Tuning a nanobody against an Ignisphaera DUF2250 protein

A glutamine on a target helix, surrounded by the nanobody's CDR2, marked the modelled binding site on the DUF2250 domain-containing protein from Ignisphaera. Beside it lay a strand and a hydrophobic helical face.

Target sequence: MSSEFKTLSKILSYLDREIVDKINKLSEEEKKVLEYFLQNISVGNLVALRELKAFYRVNDPRTIIRKLIDMGLIDQGYGCYNLSRALREALLKMILQQMKT

Starting nanobody (VHH): EVQLVESGGGLVQPGGSLRLSCAASGRTFALLNMAWYRQAPGKGRELVAGITYLGPTIYADSVKGRFTISRDNAKNTLYLQMNSLRPEDTAVYYCAARRAFKGRFSGYDEDYYDYWGQGTLVTVSS

Backbone model:
């Protein structure tokens, strides 16, 4: 189970404490949705809902995504969902650091 | 700008194995999310397996346990190992890719992947 959130665990060290606290309060299913968006940084609404339900077995992905948007972890665009800027920047820092090793 | 070329398709008996390759040209292979799709005659295109730039994989239920998607970033190549092949696996197999960090704002974007190969035919038959 903890290996299921490998990226989410690694990214925490690149985030402000306020954002880390938000992530740590998420349920297992909510973390699964956030992990999906760490993998799929910008994606159309319908694609995300279909994939979360079909391949990630998330029963009500729309409700969870709304919560993540309200928390500022996901941004709603026109017809698409985007990982928040803070999380995208943390991902880039993490990846660039790993490529140097 | 990203070009994808599949190879490794062919004729194989039920129970056999094949390994498909997808050679990618262009920049920044390591930052691509990639997948294999297939299309049987008269049917829609369906996802077989996906792999993200971070390594995690997904599989359609119909192939789970039999097929393995993998990538070799040093060789700019995506693979699909297909074991225990069945006649219903007969299809044209397509390689697909998307840049993981590309932003998109679209109300009607049903497709996640922007780049597609031309396909390689797999026939499973006695």
């Amino acid at each position: 189970m903890s290996s299921e959130f490998k990226t989410l665990s690694k990214i925490l060290s690149y985030l402000d404490r306020e954002i880390v606290d938000k992530i740590n309060k998420l349920s297992e299913e909510e973390k699964k949705v956030l992990e999906y968006f760490l993998q799929n940084i910008s994606v159309g609404n319908l694609v995300a809902l279909r994939e979360l339900k079909a391949f990630y077995r998330v029963n009500d992905p729309r409700t969870i995504i709304r919560k993540l948007i309200d928390m500022g972890l996901i941004d709603q665009g026109y017809g698409c969902y985007n990982l928040s800027r803070a999380l995208r920047e943390a991902l880039l820092k993490m990846i660039l650091q790993q490529m140097k090793t | 700008e990203v070009q994808l070329v599949e190879s490794g398709g062919g004729l194989v008996q039920p129970g056999g194995s094949l390994r498909l390759s997808c050679a990618a040209s262009g920049r920044t292979f390591a930052l691509l999310n990639m997948a294999w799709y297939r299309q049987a005659p008269g049917k829609g295109r369906e996802l077989v397996a996906g792999i993200t730039y971070l390594g995690p994989t997904i599989y359609a239920d119909s192939v789970k346990g039999r097929f393995t998607i993998s990538r070799d970033n040093a060789k700019n190549t995506l693979y699909l190992q297909m074991n225990s092949l069945r006649p219903e696996d007969t299809a044209v197999y397509y390689c697909a890719a998307r840049r993981a960090f590309k932003g998109r704002f679209s109300g009607y974007d049903e497709d996640y992947y922007d780049y597609w190969g031309q396909g390689t035919l797999v026939t499973v038959s006695s």

All structures and binding changes here were computed, not measured. Numbering is sequential along each chain, not by an antibody scheme. Each candidate substituted binder residues in the baseline, the best design up to that point.

Candidate 1. Ala100→Tyr enlarged a CDR3 residue that grazed target Ile41. Relative to the baseline, it weakened the predicted association. No reliable pose emerged, so crowding by the ring was only a possible cause.

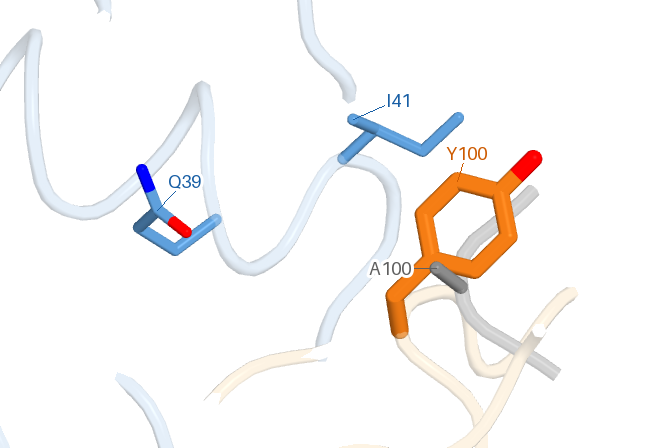
Ala100→Tyr near target Gln39 and Ile41, with the old side chain gray, the new one orange and target residues blue. The close-ups each come from a single predicted structure, whose polar contacts are dashed; the text follows the consensus of the predictions, so the two can differ.

Candidate 2. Thr52→Ile replaced a CDR2 residue that hydrogen-bonded to and lay against target Gln39, while Tyr108→Arg changed a CDR3 residue without a lasting contact. The pair seemed to hurt modelled binding. The pose was unresolved; losing the threonine hydroxyl may have mattered, but neither substitution was tested alone.

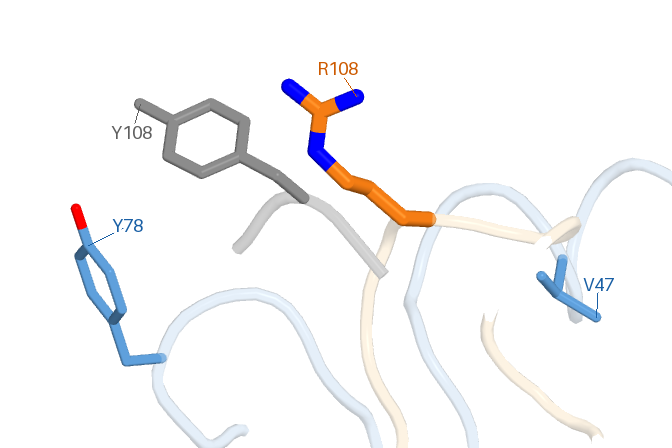
Tyr108→Arg, overlaid on the earlier pose, with target Val47 and Tyr78.

Candidate 3. Leu54→Val shortened a CDR2 side chain nestled among target Thr7, Gln39 and Ile95. It merited a look because so conservative a change impaired predicted binding. The complex could not be placed confidently, but valine probably lacked the reach to fill this niche.

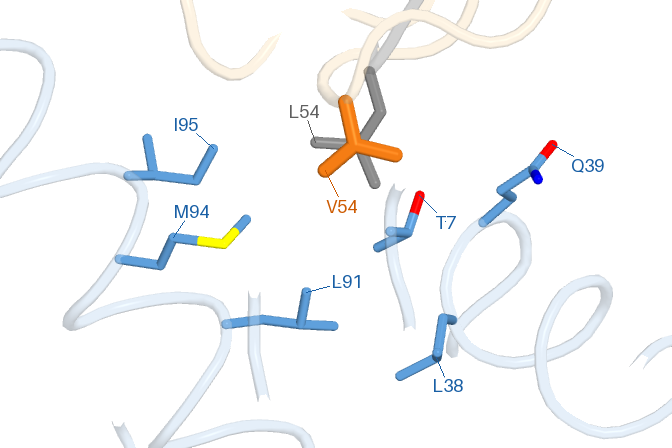
Leu54→Val among target Thr7, Gln39 and Ile95.

Candidate 4. Tyr53→Lys in CDR2 came with Phe101→Trp in CDR3. The tyrosine had hydrogen-bonded to the target's Leu38 backbone and leaned on its Gln39, Ile41 and Ile95; the phenylalanine had covered target Ile41, Leu91 and Leu92. The expected effect on affinity was detrimental. The geometry was uncertain, and either a charge or a larger ring could have suited this hydrophobic surface poorly.

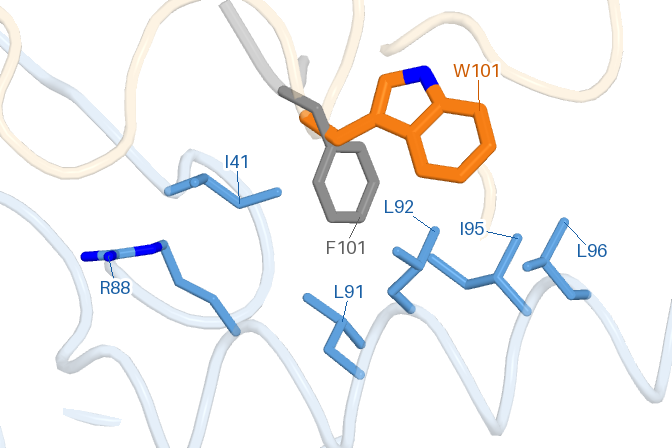
Phe101→Trp beside target Ile41, Leu91 and Leu92.

Candidate 5. Phe101→Tyr added a hydroxyl over that same patch, and Lys102→Glu reversed a charge that brushed target Ser42. As I read the prediction, this was a loss for binding. With no dependable pose, I could not separate the cost of burying a hydroxyl from that of reversing the charge.

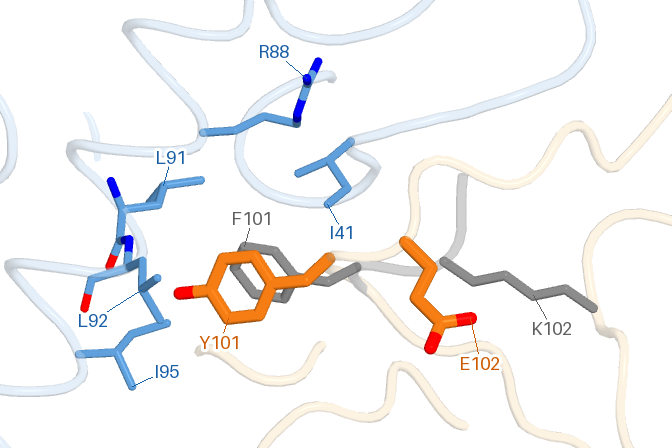
Phe101→Tyr and Lys102→Glu with target Ile41, Arg88 and Leu92.

Candidate 6. Tyr53→Trp enlarged the ring beside target Leu38, Arg98→Gly removed a CDR3 side chain hydrogen-bonded to the target's Ser42 backbone, and Glu110→Gln neutralized a residue with no steady partner. The computed binding outlook was likely negative. No clear arrangement was found, and the cause could not be assigned.

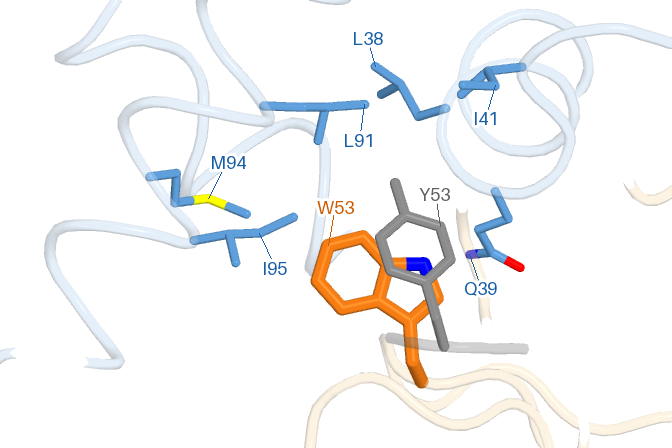
Tyr53→Trp near target Leu38, Gln39 and Ile95.

Candidate 7. Tyr53→Leu alone removed both the hydroxyl by target Leu38 and the ring against target Gln39, Ile41 and Ile95. Compared with the baseline, the modelled association weakened. Although the pose was uncertain, this suggested that hydrophobicity alone could not replace a flat aromatic side chain.

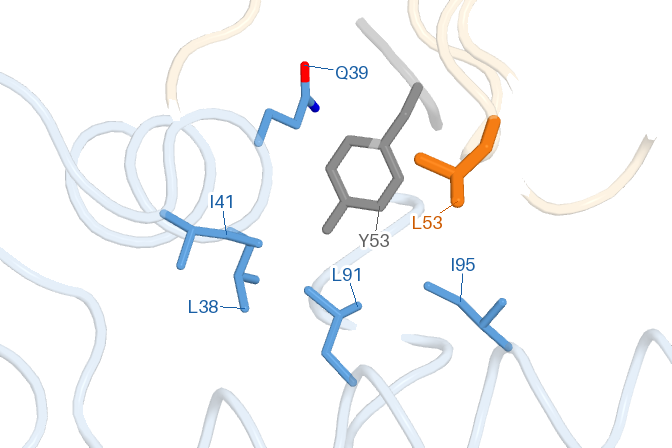
Tyr53→Leu with target Leu38, Ile41 and Ile95.

Candidate 8. Ser106→Met lengthened a CDR3 residue that skimmed target Tyr78 and Cys80. On a quick reading, it seemed to hurt predicted binding. No firm contacts could be read; perhaps the loop needed something small or polar here.

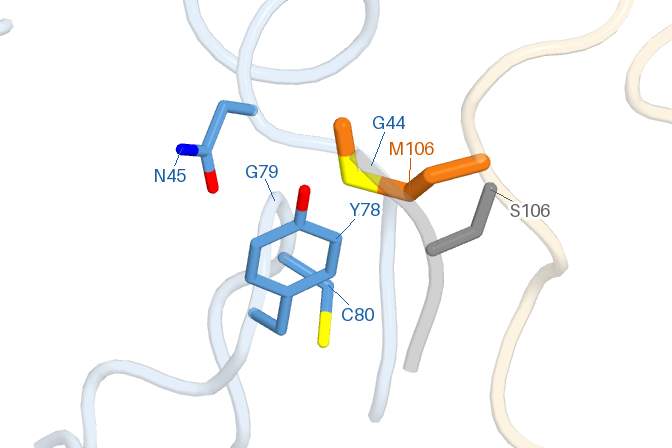
Ser106→Met, overlaid on the earlier pose, near target Tyr78 and Cys80.

Candidate 9. Thr52→Asn altered a partner of target Gln39, Phe101→Tyr changed the ring on target Leu91 and Leu92, and Arg104→Ser shortened a residue that grazed target Ser42. The combination was notable for impairing computed binding. It gave no settled pose. Tyrosine at binder position 101 had now featured in two losses, though never alone.

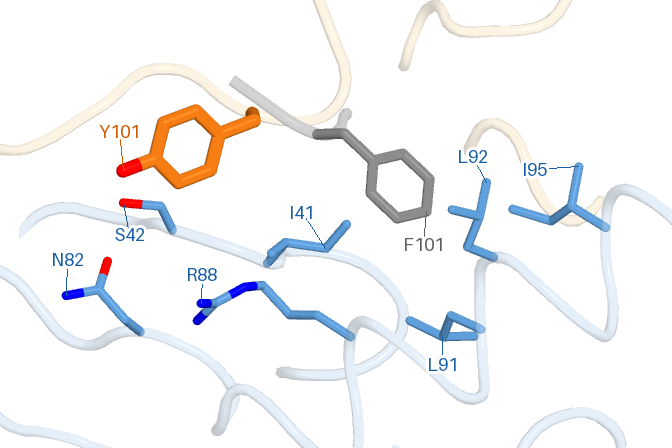
Phe101→Tyr beside target Ile41, Leu91 and Leu92.

Candidate 10. Tyr112→Asn replaced a CDR3 residue that hydrogen-bonded to target Asn40 and rested on target Val43 and Val47. Essentially no effect on affinity was expected, and the baseline stayed. Binder Asn112 held no steady contact, but the binder's Leu54, Ser106 and Asp109 picked up target Leu91, Asn40 and Val47, respectively, which may have compensated.

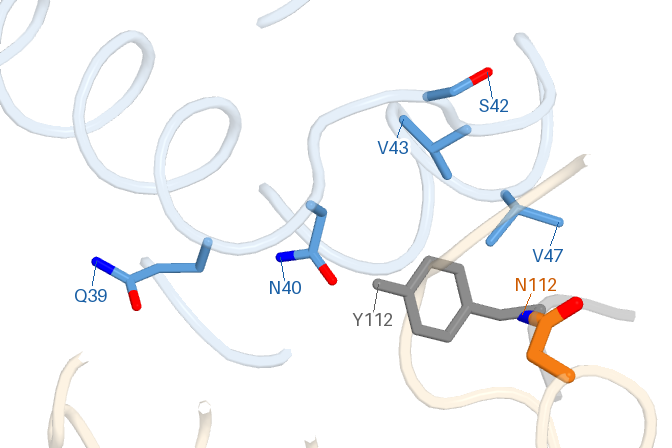
Tyr112→Asn with target Asn40, Val43 and Val47.

Candidate 11. Leu31→Tyr in CDR1 and Arg104→Ile changed residues in glancing contact with target Ile95 and Ser42, respectively, alongside Thr52→Asn at target Gln39. To my eye, this was a predicted loss. The interface was poorly defined. Every candidate replacing binder Thr52 had lost ground, hinting that its small hydroxyl-bearing side chain mattered, though other substitutions always came along.

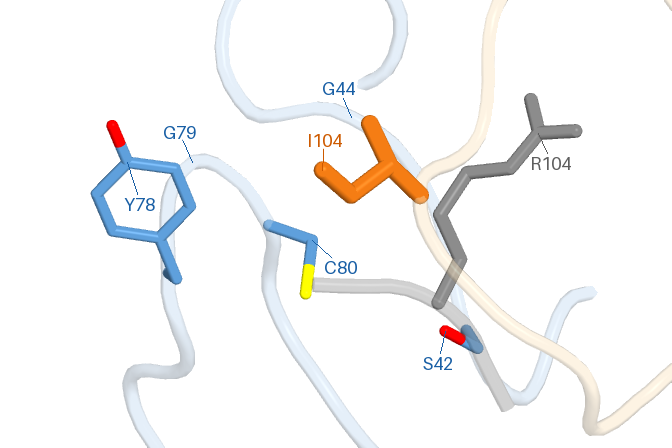
Arg104→Ile near target Ser42, Tyr78 and Cys80.

Candidate 12. Gly103→Arg put a long, charged side chain where CDR3 had only brushed target Ser42. The modelled outlook was likely positive, and this became the baseline. Binder Arg103 found no stable partner, but the pose shifted: binder Asn33 and Arg98 hydrogen-bonded to target Asn40, and Arg98 formed a salt bridge with target Glu51. Binder Tyr53 left target Ile95, and binder Phe101 left target Leu91 and Leu92. The benefit looked indirect, perhaps because replacing glycine restricted the loop.

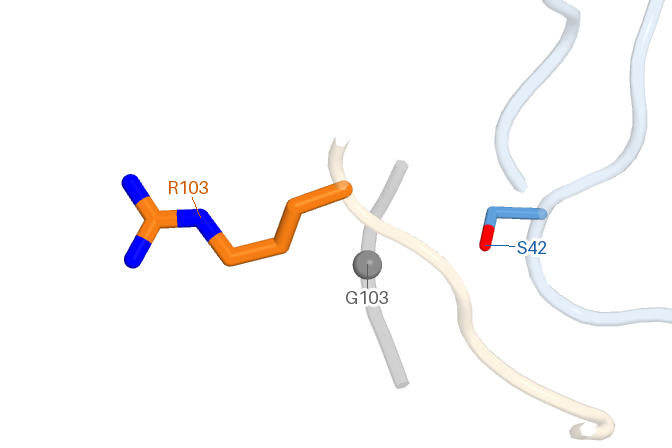
Gly103→Arg beside target Ser42.

Candidate 13. Leu54→His put a polar ring among target Thr7, Gln39 and Ile95. With it came Lys102→Leu, at a faint contact with target Ser42, and Asp109→Gly, at faint contacts with target Leu46 and Val47. Against the new baseline, the predicted association was far weaker. No trustworthy pose remained; polarity in the leucine's niche and a loosened CDR3 were both plausible causes.

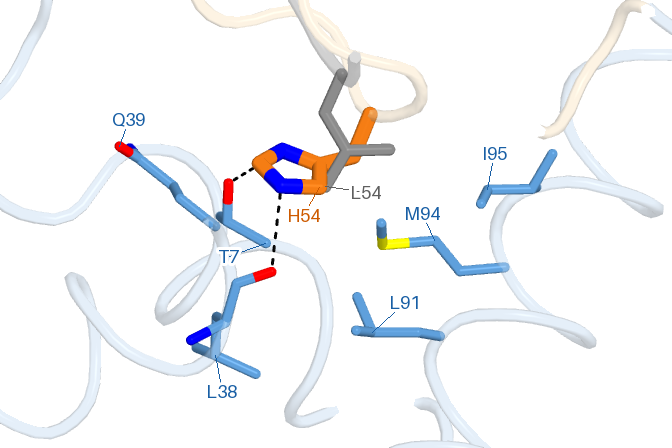
Leu54→His among target Thr7, Gln39 and Ile95.

Candidate 14. Asn33→Ala removed a CDR1 amide hydrogen-bonded to the target's Gln39 backbone and Asn40. Tyr53→Leu replaced a partner of target Leu38, Gln39 and Ile41, and Lys102→Phe added a ring near target Ser42. Together they seemed to hurt computed binding badly. The pose was indeterminate, but the leucine had already been unfavorable alone, and losing the amide may have compounded that.

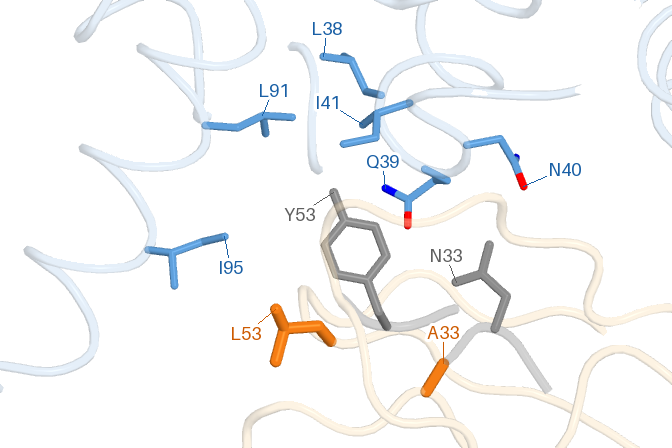
Tyr53→Leu and Asn33→Ala with target Leu38, Gln39 and Asn40.

Candidate 15. Tyr53→Phe removed the hydroxyl at target Leu38, Ile58→Tyr changed a CDR2 contact with target Phe55, and Arg98→Asp reversed the charge of a residue bonded to target Asn40 and Glu51. The trio deserved attention because it improved predicted binding, and it became the baseline. Binder Phe53 lay against target Gln39, Ile41, Leu91 and Ile95, while Tyr58 and Asp98 had no steady target partners. In a shifted pose, binder Ala30 reached target Met99 and binder Leu31 met target Leu92 and Ile95. Binder Asn33 lost its hydrogen bonds, and framework Leu47 left target Phe55. New hydrophobic packing may have outweighed these losses, though no single substitution could be credited.

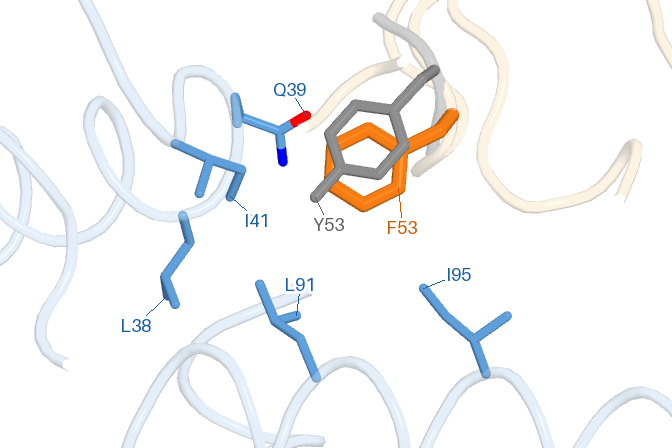
Tyr53→Phe with target Gln39, Ile41, Leu91 and Ile95.

Candidate 16. Phe101→Leu replaced a ring now resting on target Ile41, Arg88 and Leu92, and Arg103→Phe replaced an arginine now lying along target Ser42 and Cys80. The expected effect on affinity was strongly detrimental. No convincing complex emerged to show which contact mattered more.

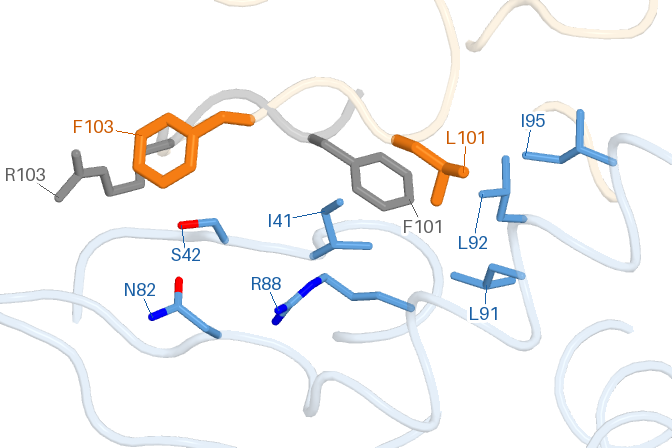
Phe101→Leu and Arg103→Phe near target Ile41, Ser42 and Arg88.

Candidate 17. Arg103→Phe alone changed the contact with target Ser42 and Cys80. I read it as a large predicted loss, so it could have accounted for the preceding result by itself. The pose was again uncertain, but a rigid, neutral ring was presumably a poor substitute for a flexible, charged chain beside these strands.

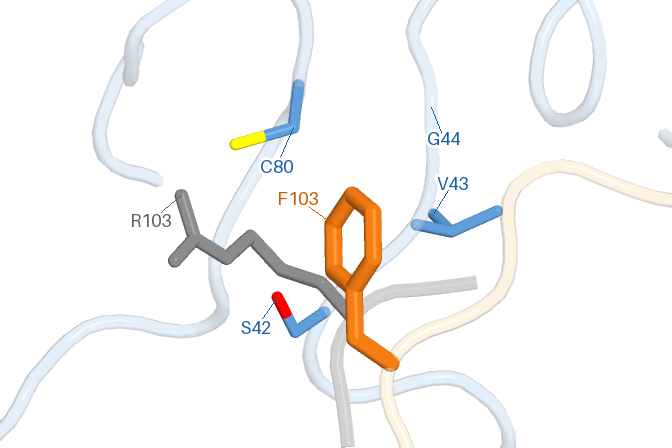
Arg103→Phe beside target Ser42 and Cys80.

Candidate 18. Phe53→Tyr restored the hydroxyl on the ring touching target Gln39, Ile41, Leu91 and Ile95, and Gly107→Ile enlarged a CDR3 residue that skimmed target Glu51. The computed outlook was strongly positive, and both were kept. Binder Tyr53 regained its bond to the target's Leu38 backbone and stayed against target Ile95. Binder Ile107 settled on target Gln39 and Asn40, its backbone hydrogen-bonding to the latter. As the pose shifted, binder Thr52 met target Gln39, and binder Leu54 traded target Ile95 for Leu38. Binder Arg104 exchanged its bond to target Asn40 for a backbone bond to target Ser42, and binder Arg103 left target Cys80. Isoleucine may have steadied CDR3 along the strand, but its share could not be separated from the tyrosine's.

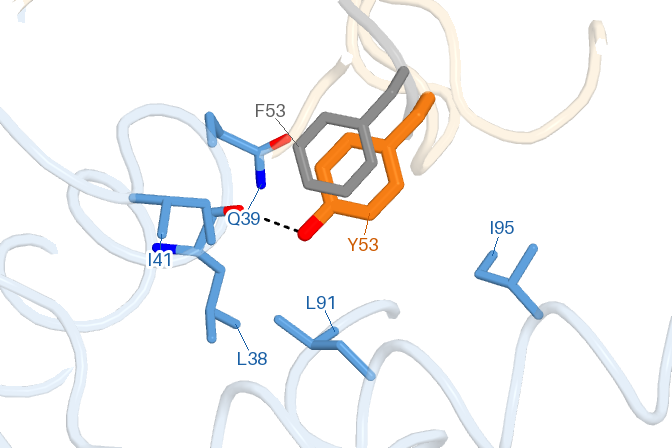
Phe53→Tyr with target Leu38, Gln39 and Ile95.

Candidate 18 was the best overall, with a confidently modelled interface and far better predicted binding than the start. It carried Ile58→Tyr, Arg98→Asp, Gly103→Arg and Gly107→Ile.

Final sequence: EVQLVESGGGLVQPGGSLRLSCAASGRTFALLNMAWYRQAPGKGRELVAGITYLGPTYYADSVKGRFTISRDNAKNTLYLQMNSLRPEDTAVYYCAADRAFKRRFSIYDEDYYDYWGQGTLVTVSS

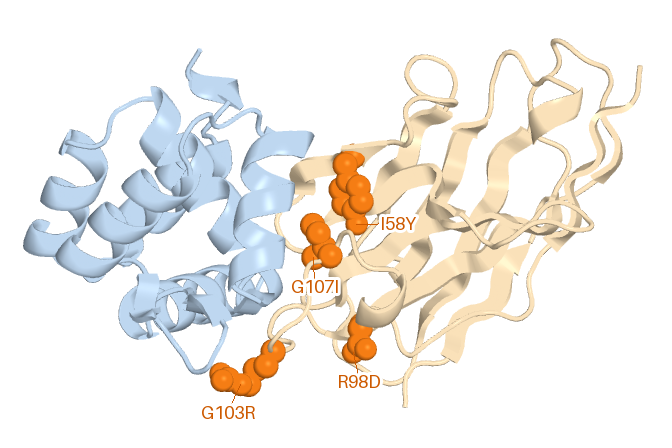
The final complex, with the target pale blue, the binder pale orange and side chains differing from the start as orange spheres.

The predictions favored a CDR2 wrapped around target Gln39: a small hydrogen-bonding Thr52, tyrosine or phenylalanine at 53, a full-length hydrophobic Leu54, and Pro56 alongside. In CDR1, Thr28, Ala30 and Leu31 covered the target's Leu92, Ile95 and Met99. In CDR3, they favored arginine at 103 and the backbones of Arg104 and Phe105 paired with target Ser42. Binder Phe101 rested on target Arg88, a small polar Ser106 bonded to target Glu51, Ile107 covered target Gln39 and Asn40, and Tyr108 lay on target Glu51 and Phe55. Binder Tyr112 appeared dispensable. The predictions argued against leucine at binder position 53, valine at 54, tyrosine at 100, phenylalanine at 103 and methionine at 106 and, less certainly, against replacing Thr52 or Phe101.